# Reading an antibody interface with a bacterial inorganic pyrophosphatase

The starting design is an antibody Fv that rests on a bacterial inorganic pyrophosphatase through loops of its heavy chain (HC) and light chain (LC). Every structure and outcome here is a computed prediction, untested at the bench.

Target: MEYNPQFWQALDQLLARSALVIDRPKGSSHPRFPEMVYPLDYGYLENTASMDGEGVDVWVGTAQPPALDGLLWVVDLPKGDVEVKLLYGCTPQERELAFQFQNRPPYLLAQLALRPVAPLEKS

Starting design: VH: QVQLKESGPGLVAPSQSLSITCTVSGFSLRIYSVHWVRQPPGKGLEWLGVIARNSVAYYNSALMSRVSISKDNSKSQVFLKMKSLQTDDTAMYYCARNEYDGITGDHIIDYWGQGTSVTVSS VL: QAVVTQESALTTSPGETVTLTCRSSTGAIPGGGYVNWVQEKPDHLFTGLIGGTSYRIPGVPARFSGSLIGDKAALTITGAQTEDEAIYFCALRYDNTWVFGGGTKLTVL

A model of the two together, with the target as the first chain:
Amino acid sequence: MEYNPQFWQALDQLLARSALVIDRPKGSSHPRFPEMVYPLDYGYLENTASMDGEGVDVWVGTAQPPALDGLLWVVDLPKGDVEVKLLYGCTPQERELAFQFQNRPPYLLAQLALRPVAPLEKS
Amino acid sequence: QVQLKESGPGLVAPSQSLSITCTVSGFSLRIYSVHWVRQPPGKGLEWLGVIARNSVAYYNSALMSRVSISKDNSKSQVFLKMKSLQTDDTAMYYCARNEYDGITGDHIIDYWGQGTSVTVSS
Amino acid sequence: QAVVTQESALTTSPGETVTLTCRSSTGAIPGGGYVNWVQEKPDHLFTGLIGGTSYRIPGVPARFSGSLIGDKAALTITGAQTEDEAIYFCALRYDNTWVFGGGTKLTVL
Repeated sequence: MEYNPQFWQALDQLLARSALVIDRPKGSSHPRFPEMVYPLDYGYLENTASMDGEGVDVWVGTAQPPALDGLLWVVDLPKGDVEVKLLYGCTPQERELAFQFQNRPPYLLAQLALRPVAPLEKS
Repeated sequence: QVQLKESGPGLVAPSQSLSITCTVSGFSLRIYSVHWVRQPPGKGLEWLGVIARNSVAYYNSALMSRVSISKDNSKSQVFLKMKSLQTDDTAMYYCARNEYDGITGDHIIDYWGQGTSVTVSS
Repeated sequence: QAVVTQESALTTSPGETVTLTCRSSTGAIPGGGYVNWVQEKPDHLFTGLIGGTSYRIPGVPARFSGSLIGDKAALTITGAQTEDEAIYFCALRYDNTWVFGGGTKLTVL
């Protein structure tokens, strides 16, 4: 089952109207867990709020032109919540890296949801 | 070096409004959130609110009709405004830094300002 | 509104292990980093000790640790020192808001 197109379009609008702030550059270490090295730029959208009251989180890849490629659902069992992380400008390899970084059983369980590619024009 | 410094009026008449400025240095308000907390004389801490790094403010529900928090990222300043002050609003007022971890969702309250004294008296 | 309860006072001796607790009126404190611990020393000197329930903030001595014990949060000082005499507050997060406990005055004799 695919998400409806209006859902993805709403996320496009949210991205377009919000400033993207990178606070964990690719290659930086997590401040609590030095072995956790960020595989991509990671940040958030200003003037947005997620479940935790902070901005909506975004993984930023290197694809050009950048586009909203999908999202990650992350279940945080110790916290008892579910969060969404956006995938913006992520190549297929970069999406997998973000997924592996977020999916840390048994505590954090991630699920990748990909945005459908627009149908090609019929020949 | 991380620093937070509160600056306020000191003395406020009853029913008037309070404005306190927290000036920060050594970190970005686009990356860190800032709490406002007060301590009445001889009493414990009361959380007033927070302005998150995304510029959304959250408030103590008991006070939210009287409290407003805003910031100016470019000036490294956070503002606390309270209206309709009474004598029981007399307290030390503090701002405190909050580091947010977007992976774990953890909030870490680390550095505190020295506080500013506010007395509400006629 | 939730109430956060701490012991009002505890006494320990240098070298002893002491545990301060923090209880939520809403029930068991969930895992996932809802707890902060703050130290107040004389002349209103506040410093963060523990965030995210168990994360020791850089510069805080290793004798301080945070955990969940049963339904409560705990700050444990393993091998208390005389300079640890202070007031200790816990702060609990409820959604996007916070409530401080009443504080525990720790005396080290």

Numbering runs sequentially along each chain, and residues without HC or LC belong to the target. CDR-H2 lies against Tyr44 and the loop from Glu46 to Gly55. CDR-H3 reaches from acidic Asp52 and Glu54 to Arg32, Tyr42 and Phe101, while CDR-L1 meets Pro78 and Lys79. Each mutant is compared with the working design, the best so far.

## HC p.Arg53Leu and LC p.Gly31Asp

How do these mutations alter the interaction with the target?

Prediction: It is greatly diminished, and the starting design stays.

HC Arg53 in CDR-H2 forms salt bridges with Asp23 and Glu54, which leucine cannot make. LC Gly31 hydrogen-bonds to the backbone of Pro78 and Lys79. The mutant has no reliable pose, and either change could be responsible.

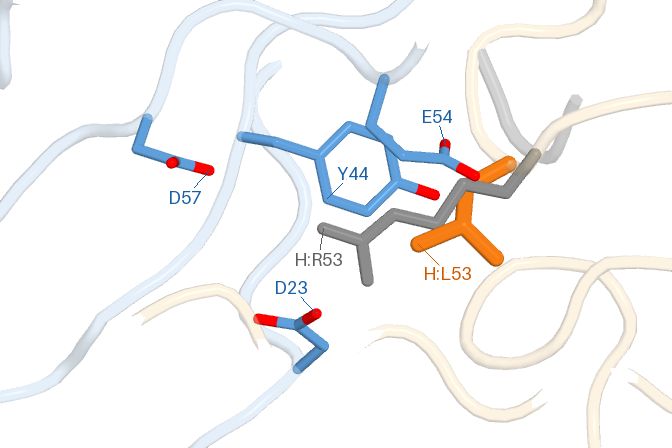
HC p.Arg53Leu near Asp23, Tyr44 and Glu54, with the old side chain gray, the new one orange and target residues blue. Here and below, any dashes link polar atoms that lie close in one sampled model; the description keeps to bonds found in a majority of the models.

## HC p.Arg30Thr, p.Asn54Ser and p.Tyr58His

What binding should we expect relative to the working design?

Prediction: Likely improved, so all three mutations carry forward.

HC Thr30 in CDR-H1 gives up arginine's salt bridge to Glu46 but keeps the backbone bond to Tyr44. HC Ser54 retains asparagine's bonds to Asn47 and Thr48, and packs against Glu46 in place of Glu54 and Gly55. HC His58 holds Gly53 as tyrosine does. HC Ser33, Ala52 and Arg53 gain contacts with Glu54, so smaller side chains may let these loops settle better.

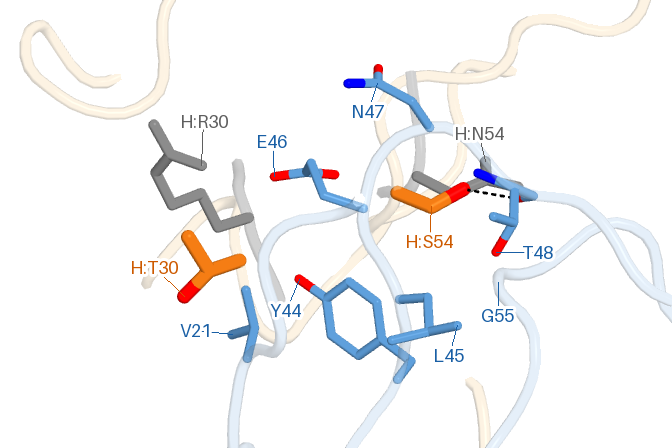
HC p.Asn54Ser and p.Arg30Thr with Tyr44, Glu46, Asn47 and Thr48.

## HC p.Gly105Pro and LC p.Gly33Asp

Is this mutant's binding stronger or weaker?

Prediction: Neither; about equal. The working design stays.

Both glycines only graze the target. HC Pro105 adds a backbone bond to Arg32, and LC Asp33 pairs with Lys79, but LC Arg93 loses a salt bridge to Asp52. Gains and losses may cancel.

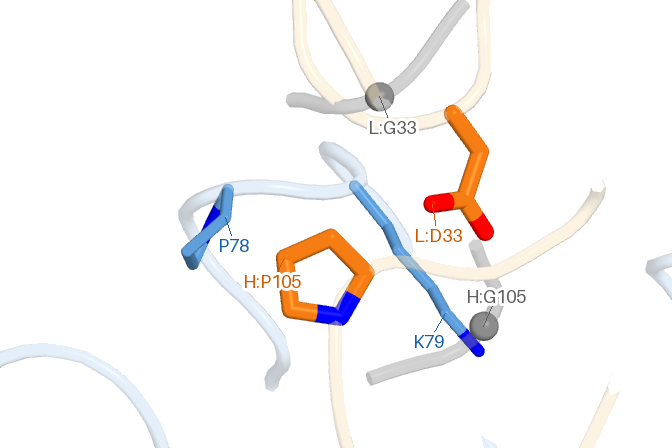
HC p.Gly105Pro and LC p.Gly33Asp near Pro78 and Lys79, with the old binder overlaid on the new pose.

## HC p.Asp101Asn and p.Gly102Leu

Is binding preserved, improved or reduced?

Prediction: Sharply reduced, and both mutations are dropped.

In CDR-H3, HC Asp101 hydrogen-bonds to His30, and the HC Gly102 backbone bonds to Tyr42 and Lys85. No convincing pose emerges for the mutant. Leucine may crowd a spot suited to glycine, though the lost charge could also matter.

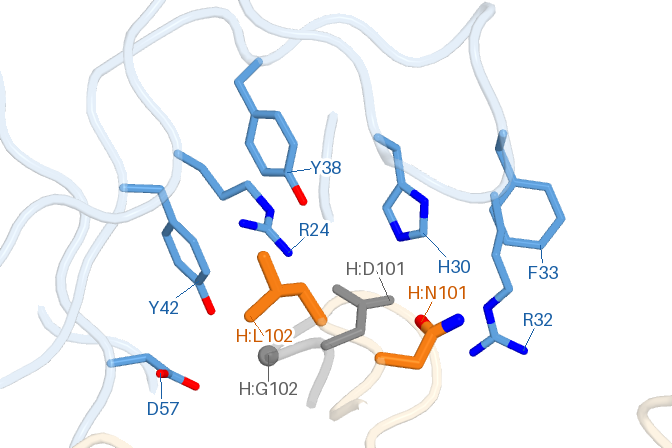
HC p.Gly102Leu and p.Asp101Asn amid Arg24, His30, Tyr38 and Tyr42.

## HC p.Ile103Ala and LC p.Gly31Asn

What does this pair do to the interaction?

Prediction: It is diminished, so the working design stands.

HC Ile103 nestles against Tyr38, Tyr42 and Phe101, which alanine scarcely reaches. LC Asn31 adds packing against Pro78. The likelier cost is leaving an aromatic patch uncovered.

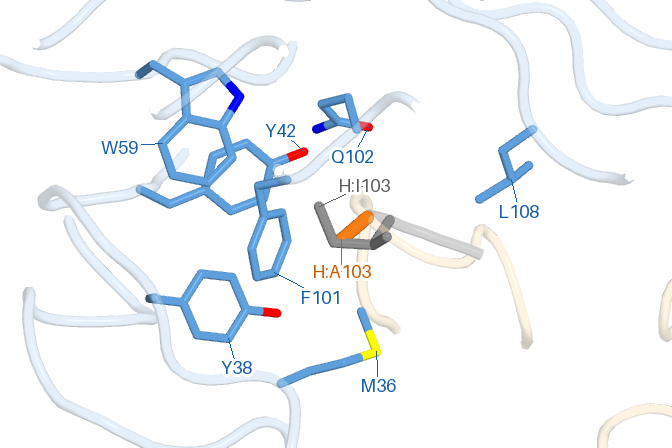
HC p.Ile103Ala facing Tyr38, Tyr42, Phe101 and Leu108.

## HC p.Arg53Leu, HC p.Ser54Asn and LC p.Gly33Ser

How should this mutant compare with the working design?

Prediction: Binding is likely much impaired, and nothing is kept.

HC Arg53 now bridges to Asp23, Glu54 and Asp57, while LC Gly33 hardly meets Lys79. The mutant cannot be placed with confidence. Since the starting design docks with HC Asn54, suspicion falls mainly on the missing arginine.

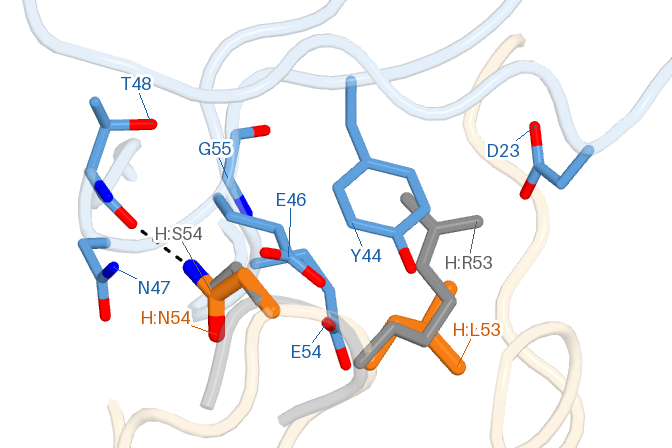
HC p.Ser54Asn and p.Arg53Leu beside Asp23, Tyr44, Asn47 and Glu54.

## HC p.Tyr100Arg, p.Asp106Glu and p.His107Glu

Which word fits this mutant's binding, stronger or weaker?

Prediction: Far weaker. The working design is unchanged.

HC Tyr100 hydrogen-bonds to Asp52. Arginine there forms salt bridges with Asp52, Asp57 and Glu83, but also approaches positive Lys79 and Lys85. HC Glu106 keeps the pairing with Arg32, whereas HC Glu107 trades histidine's bond to the Asp52 backbone for a place beside negative Glu54. HC Gly102 also loses Lys85. Repulsion plausibly outweighs the new salt bridges.

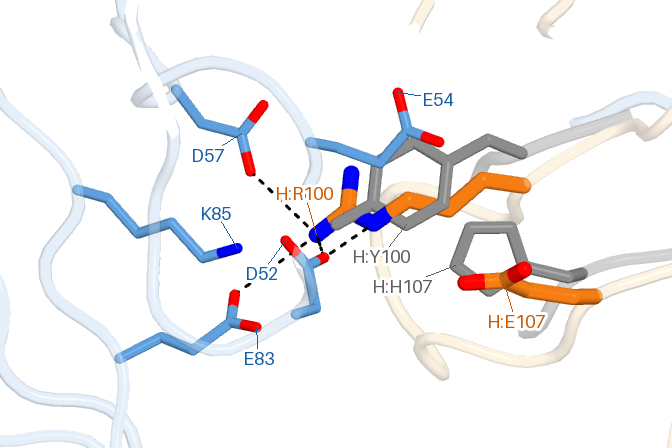
HC p.Tyr100Arg and p.His107Glu among Asp52, Glu54, Asp57, Glu83 and Lys85.

## HC p.Ser54His and p.Ser55Asn

Do these mutations preserve, improve or reduce binding?

Prediction: They reduce it greatly and are set aside.

HC Ser54 bonds to the backbone of Asn47 and Thr48, and HC Ser55 to Glu46. The mutant finds no dependable pose, perhaps because larger side chains disrupt this close approach.

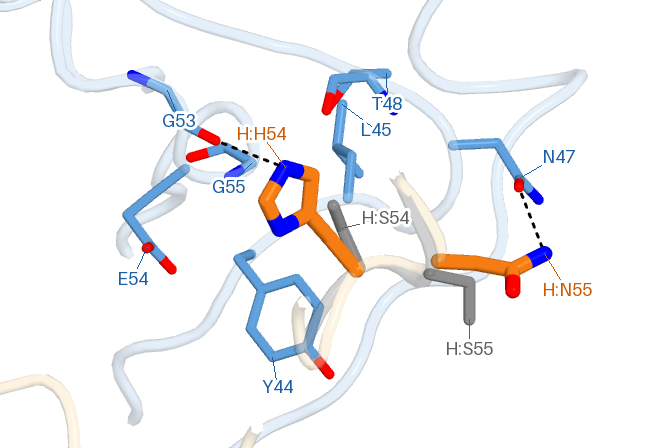
HC p.Ser54His and p.Ser55Asn by Tyr44, Asn47 and Thr48.

## LC p.Gly32Ser and p.Asn96Pro

How does the interaction respond to these light-chain mutations?

Prediction: It is enhanced, and both join the working design.

LC Ser32 keeps glycine's backbone bond to Pro78 and adds packing there. In CDR-L3, LC Pro96 surrenders asparagine's bond to Gly53, while neighboring LC Asp95 comes to rest against Asp52. Proline may stiffen the loop, but the contacts do not clearly explain the gain.

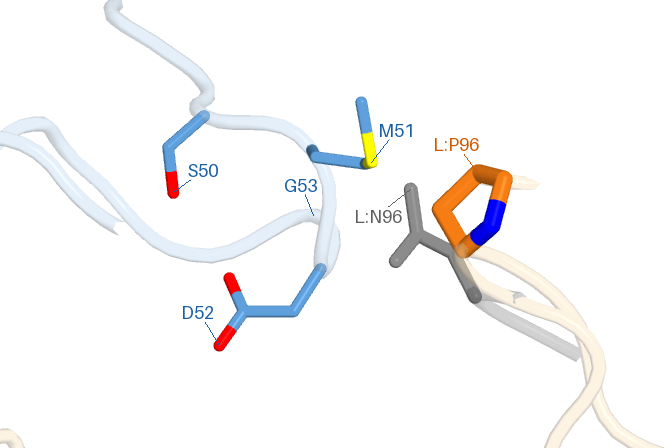
LC p.Asn96Pro next to Met51, Asp52 and Gly53.

## HC p.His107Arg and LC p.Gly31Asp

What is the expected binding relative to the working design?

Prediction: Likely comparable, so neither mutation is adopted.

HC position 107 switches from packing against Glu54 to a salt bridge with Asp52, while HC Tyr100 loses its packing there. LC Asp31 engages Pro78 more closely than glycine does. Its tolerance here suggests that HC p.Arg53Leu drives the first mutant's result.

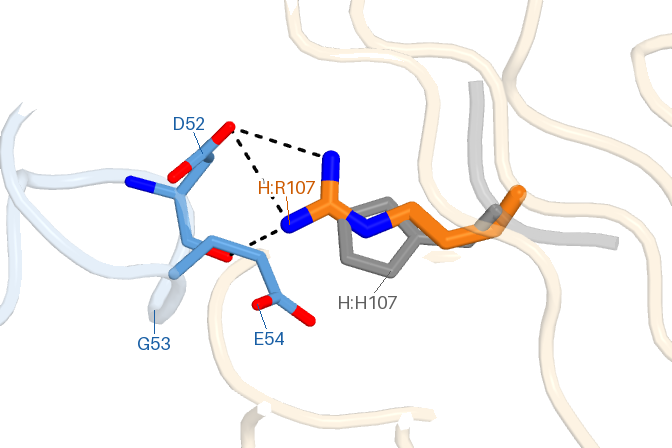
HC p.His107Arg with Asp52, Gly53 and Glu54.

## HC p.Ile103Phe and LC p.Asp95Gly

Does this mutant bind more strongly or more weakly?

Prediction: More strongly. It becomes the working design.

HC Phe103 keeps Phe101 and exchanges isoleucine's Tyr38, Tyr42 and Trp59 contacts for His30, Met36, Arg104 and Leu108. A broad ring may cover this largely hydrophobic patch better, consistent with the alanine result. LC Gly95 also removes a negative charge from beside Asp52, so either mutation could contribute.

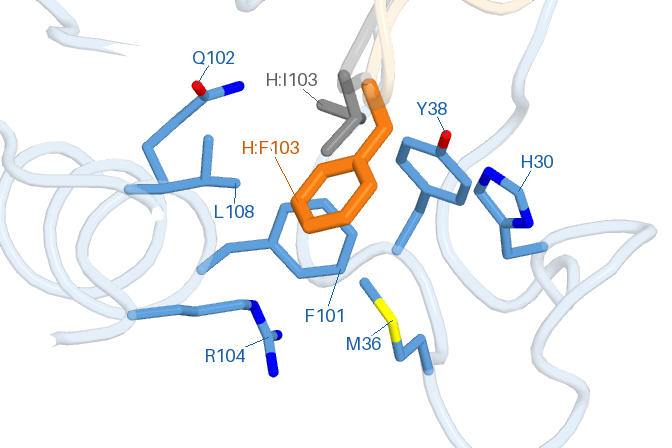
HC p.Ile103Phe among His30, Met36, Phe101, Arg104 and Leu108.

## HC p.Arg53Leu and p.Ser54Asn

Is binding preserved, improved or reduced in this background?

Prediction: Greatly reduced, and the pair is discarded.

HC Leu53 still contacts Tyr44 but lacks the salt bridge to Asp23. HC Asn54 touches more of the target than serine does, yet HC Ser33 and Tyr100 lose their bonds to Glu54 and Asp52. Extra packing apparently cannot replace these polar contacts.

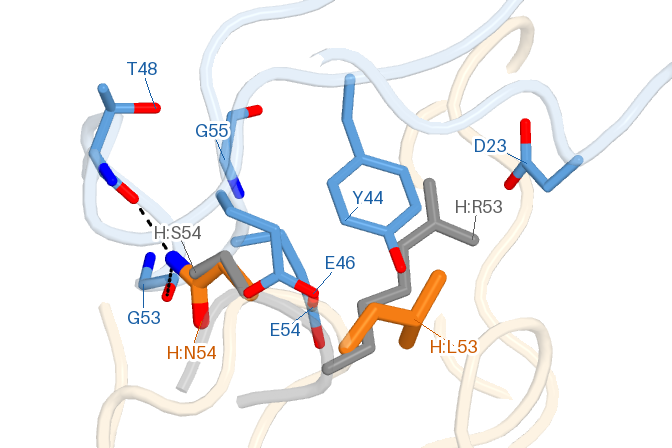
HC p.Ser54Asn and p.Arg53Leu against Asp23, Tyr44, Glu46 and Glu54.

## HC p.Ser54Leu and p.Ser55His

How do these CDR-H2 mutations alter the interaction?

Prediction: It is severely diminished, and both serines stay.

The serines' bonds to Glu46, Asn47 and Thr48 give way to an uncertain pose. Bulk is again a plausible cause, though the two positions cannot be separated.

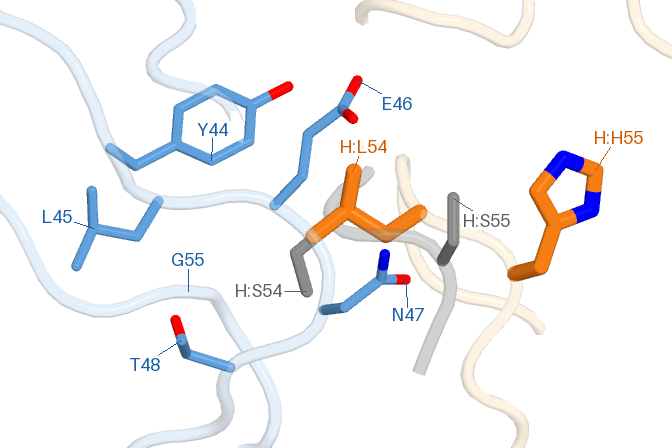
HC p.Ser54Leu and p.Ser55His near Tyr44, Glu46, Asn47 and Thr48.

## HC p.Thr104Glu and p.Asp106Tyr

How is binding expected to compare with the working design?

Prediction: Likely improved, and both mutations carry forward.

HC Thr104 only skims the target, whereas glutamate bonds to His30, pairs with Arg32 and makes a backbone bond to Lys79. HC position 106 gives up its own Arg32 salt bridge, and tyrosine packs against Lys79. The pair seems to keep a partner for Arg32 while covering more surface.

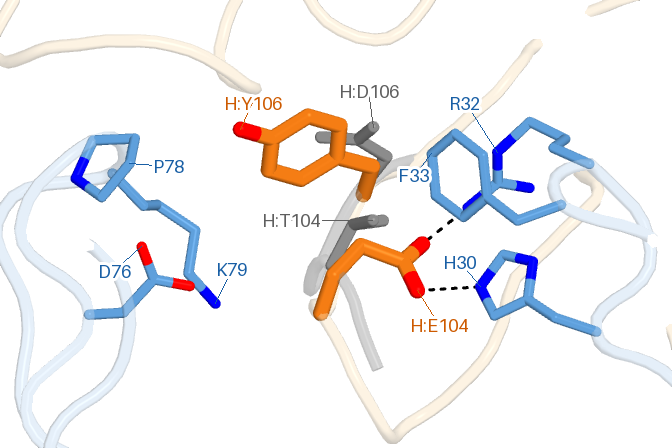
HC p.Thr104Glu and p.Asp106Tyr with His30, Arg32 and Lys79.

## HC p.Tyr106Gln, LC p.Tyr34Gln and LC p.Gly95Pro

Is binding stronger or weaker with these mutations?

Prediction: Weaker. The working design stays.

Both tyrosines pack against Lys79, and LC Tyr34 also bonds to its backbone. The glutamines barely reach the target, and LC position 95 remains peripheral. Losing aromatic cover over lysine's long aliphatic chain is the likeliest explanation.

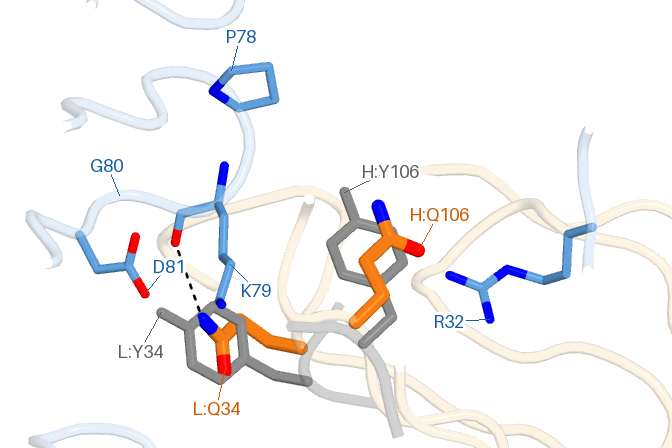
LC p.Tyr34Gln and HC p.Tyr106Gln near Arg32, Pro78 and Lys79.

## The resulting design

The best design carries HC p.Arg30Thr, p.Asn54Ser, p.Tyr58His, p.Ile103Phe, p.Thr104Glu and p.Asp106Tyr, with LC p.Gly32Ser, p.Asp95Gly and p.Asn96Pro. It is predicted to bind far better than the start, through a confidently modelled interface.

Final design: VH: QVQLKESGPGLVAPSQSLSITCTVSGFSLTIYSVHWVRQPPGKGLEWLGVIARSSVAHYNSALMSRVSISKDNSKSQVFLKMKSLQTDDTAMYYCARNEYDGFEGYHIIDYWGQGTSVTVSS VL: QAVVTQESALTTSPGETVTLTCRSSTGAIPGSGYVNWVQEKPDHLFTGLIGGTSYRIPGVPARFSGSLIGDKAALTITGAQTEDEAIYFCALRYGPTWVFGGGTKLTVL

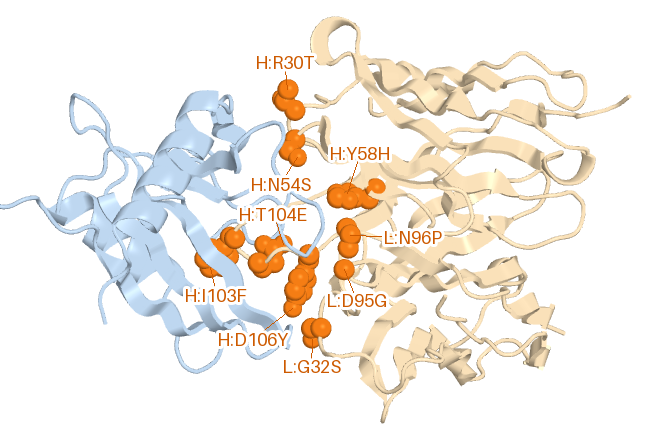
The final complex, with the target pale blue, the binder pale orange and side chains that differ from the start as orange spheres.

## What this target wants

Because mutations come in groups, these preferences are inferences. In CDR-H2, the predictions favor arginine at HC 53 facing Asp23, and small polar residues at HC 54 and 55 beside Glu46 to Thr48.

In CDR-H3, they favor HC Tyr100 at Asp52, HC Asp101 and Gly102 near His30 and Tyr42, a large hydrophobic side chain at HC 103, and an acid at HC 104 for Arg32. Tyrosines at HC 106 and LC 34 suit Lys79, with LC Ser32 against Pro78.

They disfavor losing HC Arg53, adding bulk at HC 54, 55 or 102, shrinking HC 103, and stripping the rings from Lys79. New charges look risky wherever a like charge lies close, even when they make salt bridges.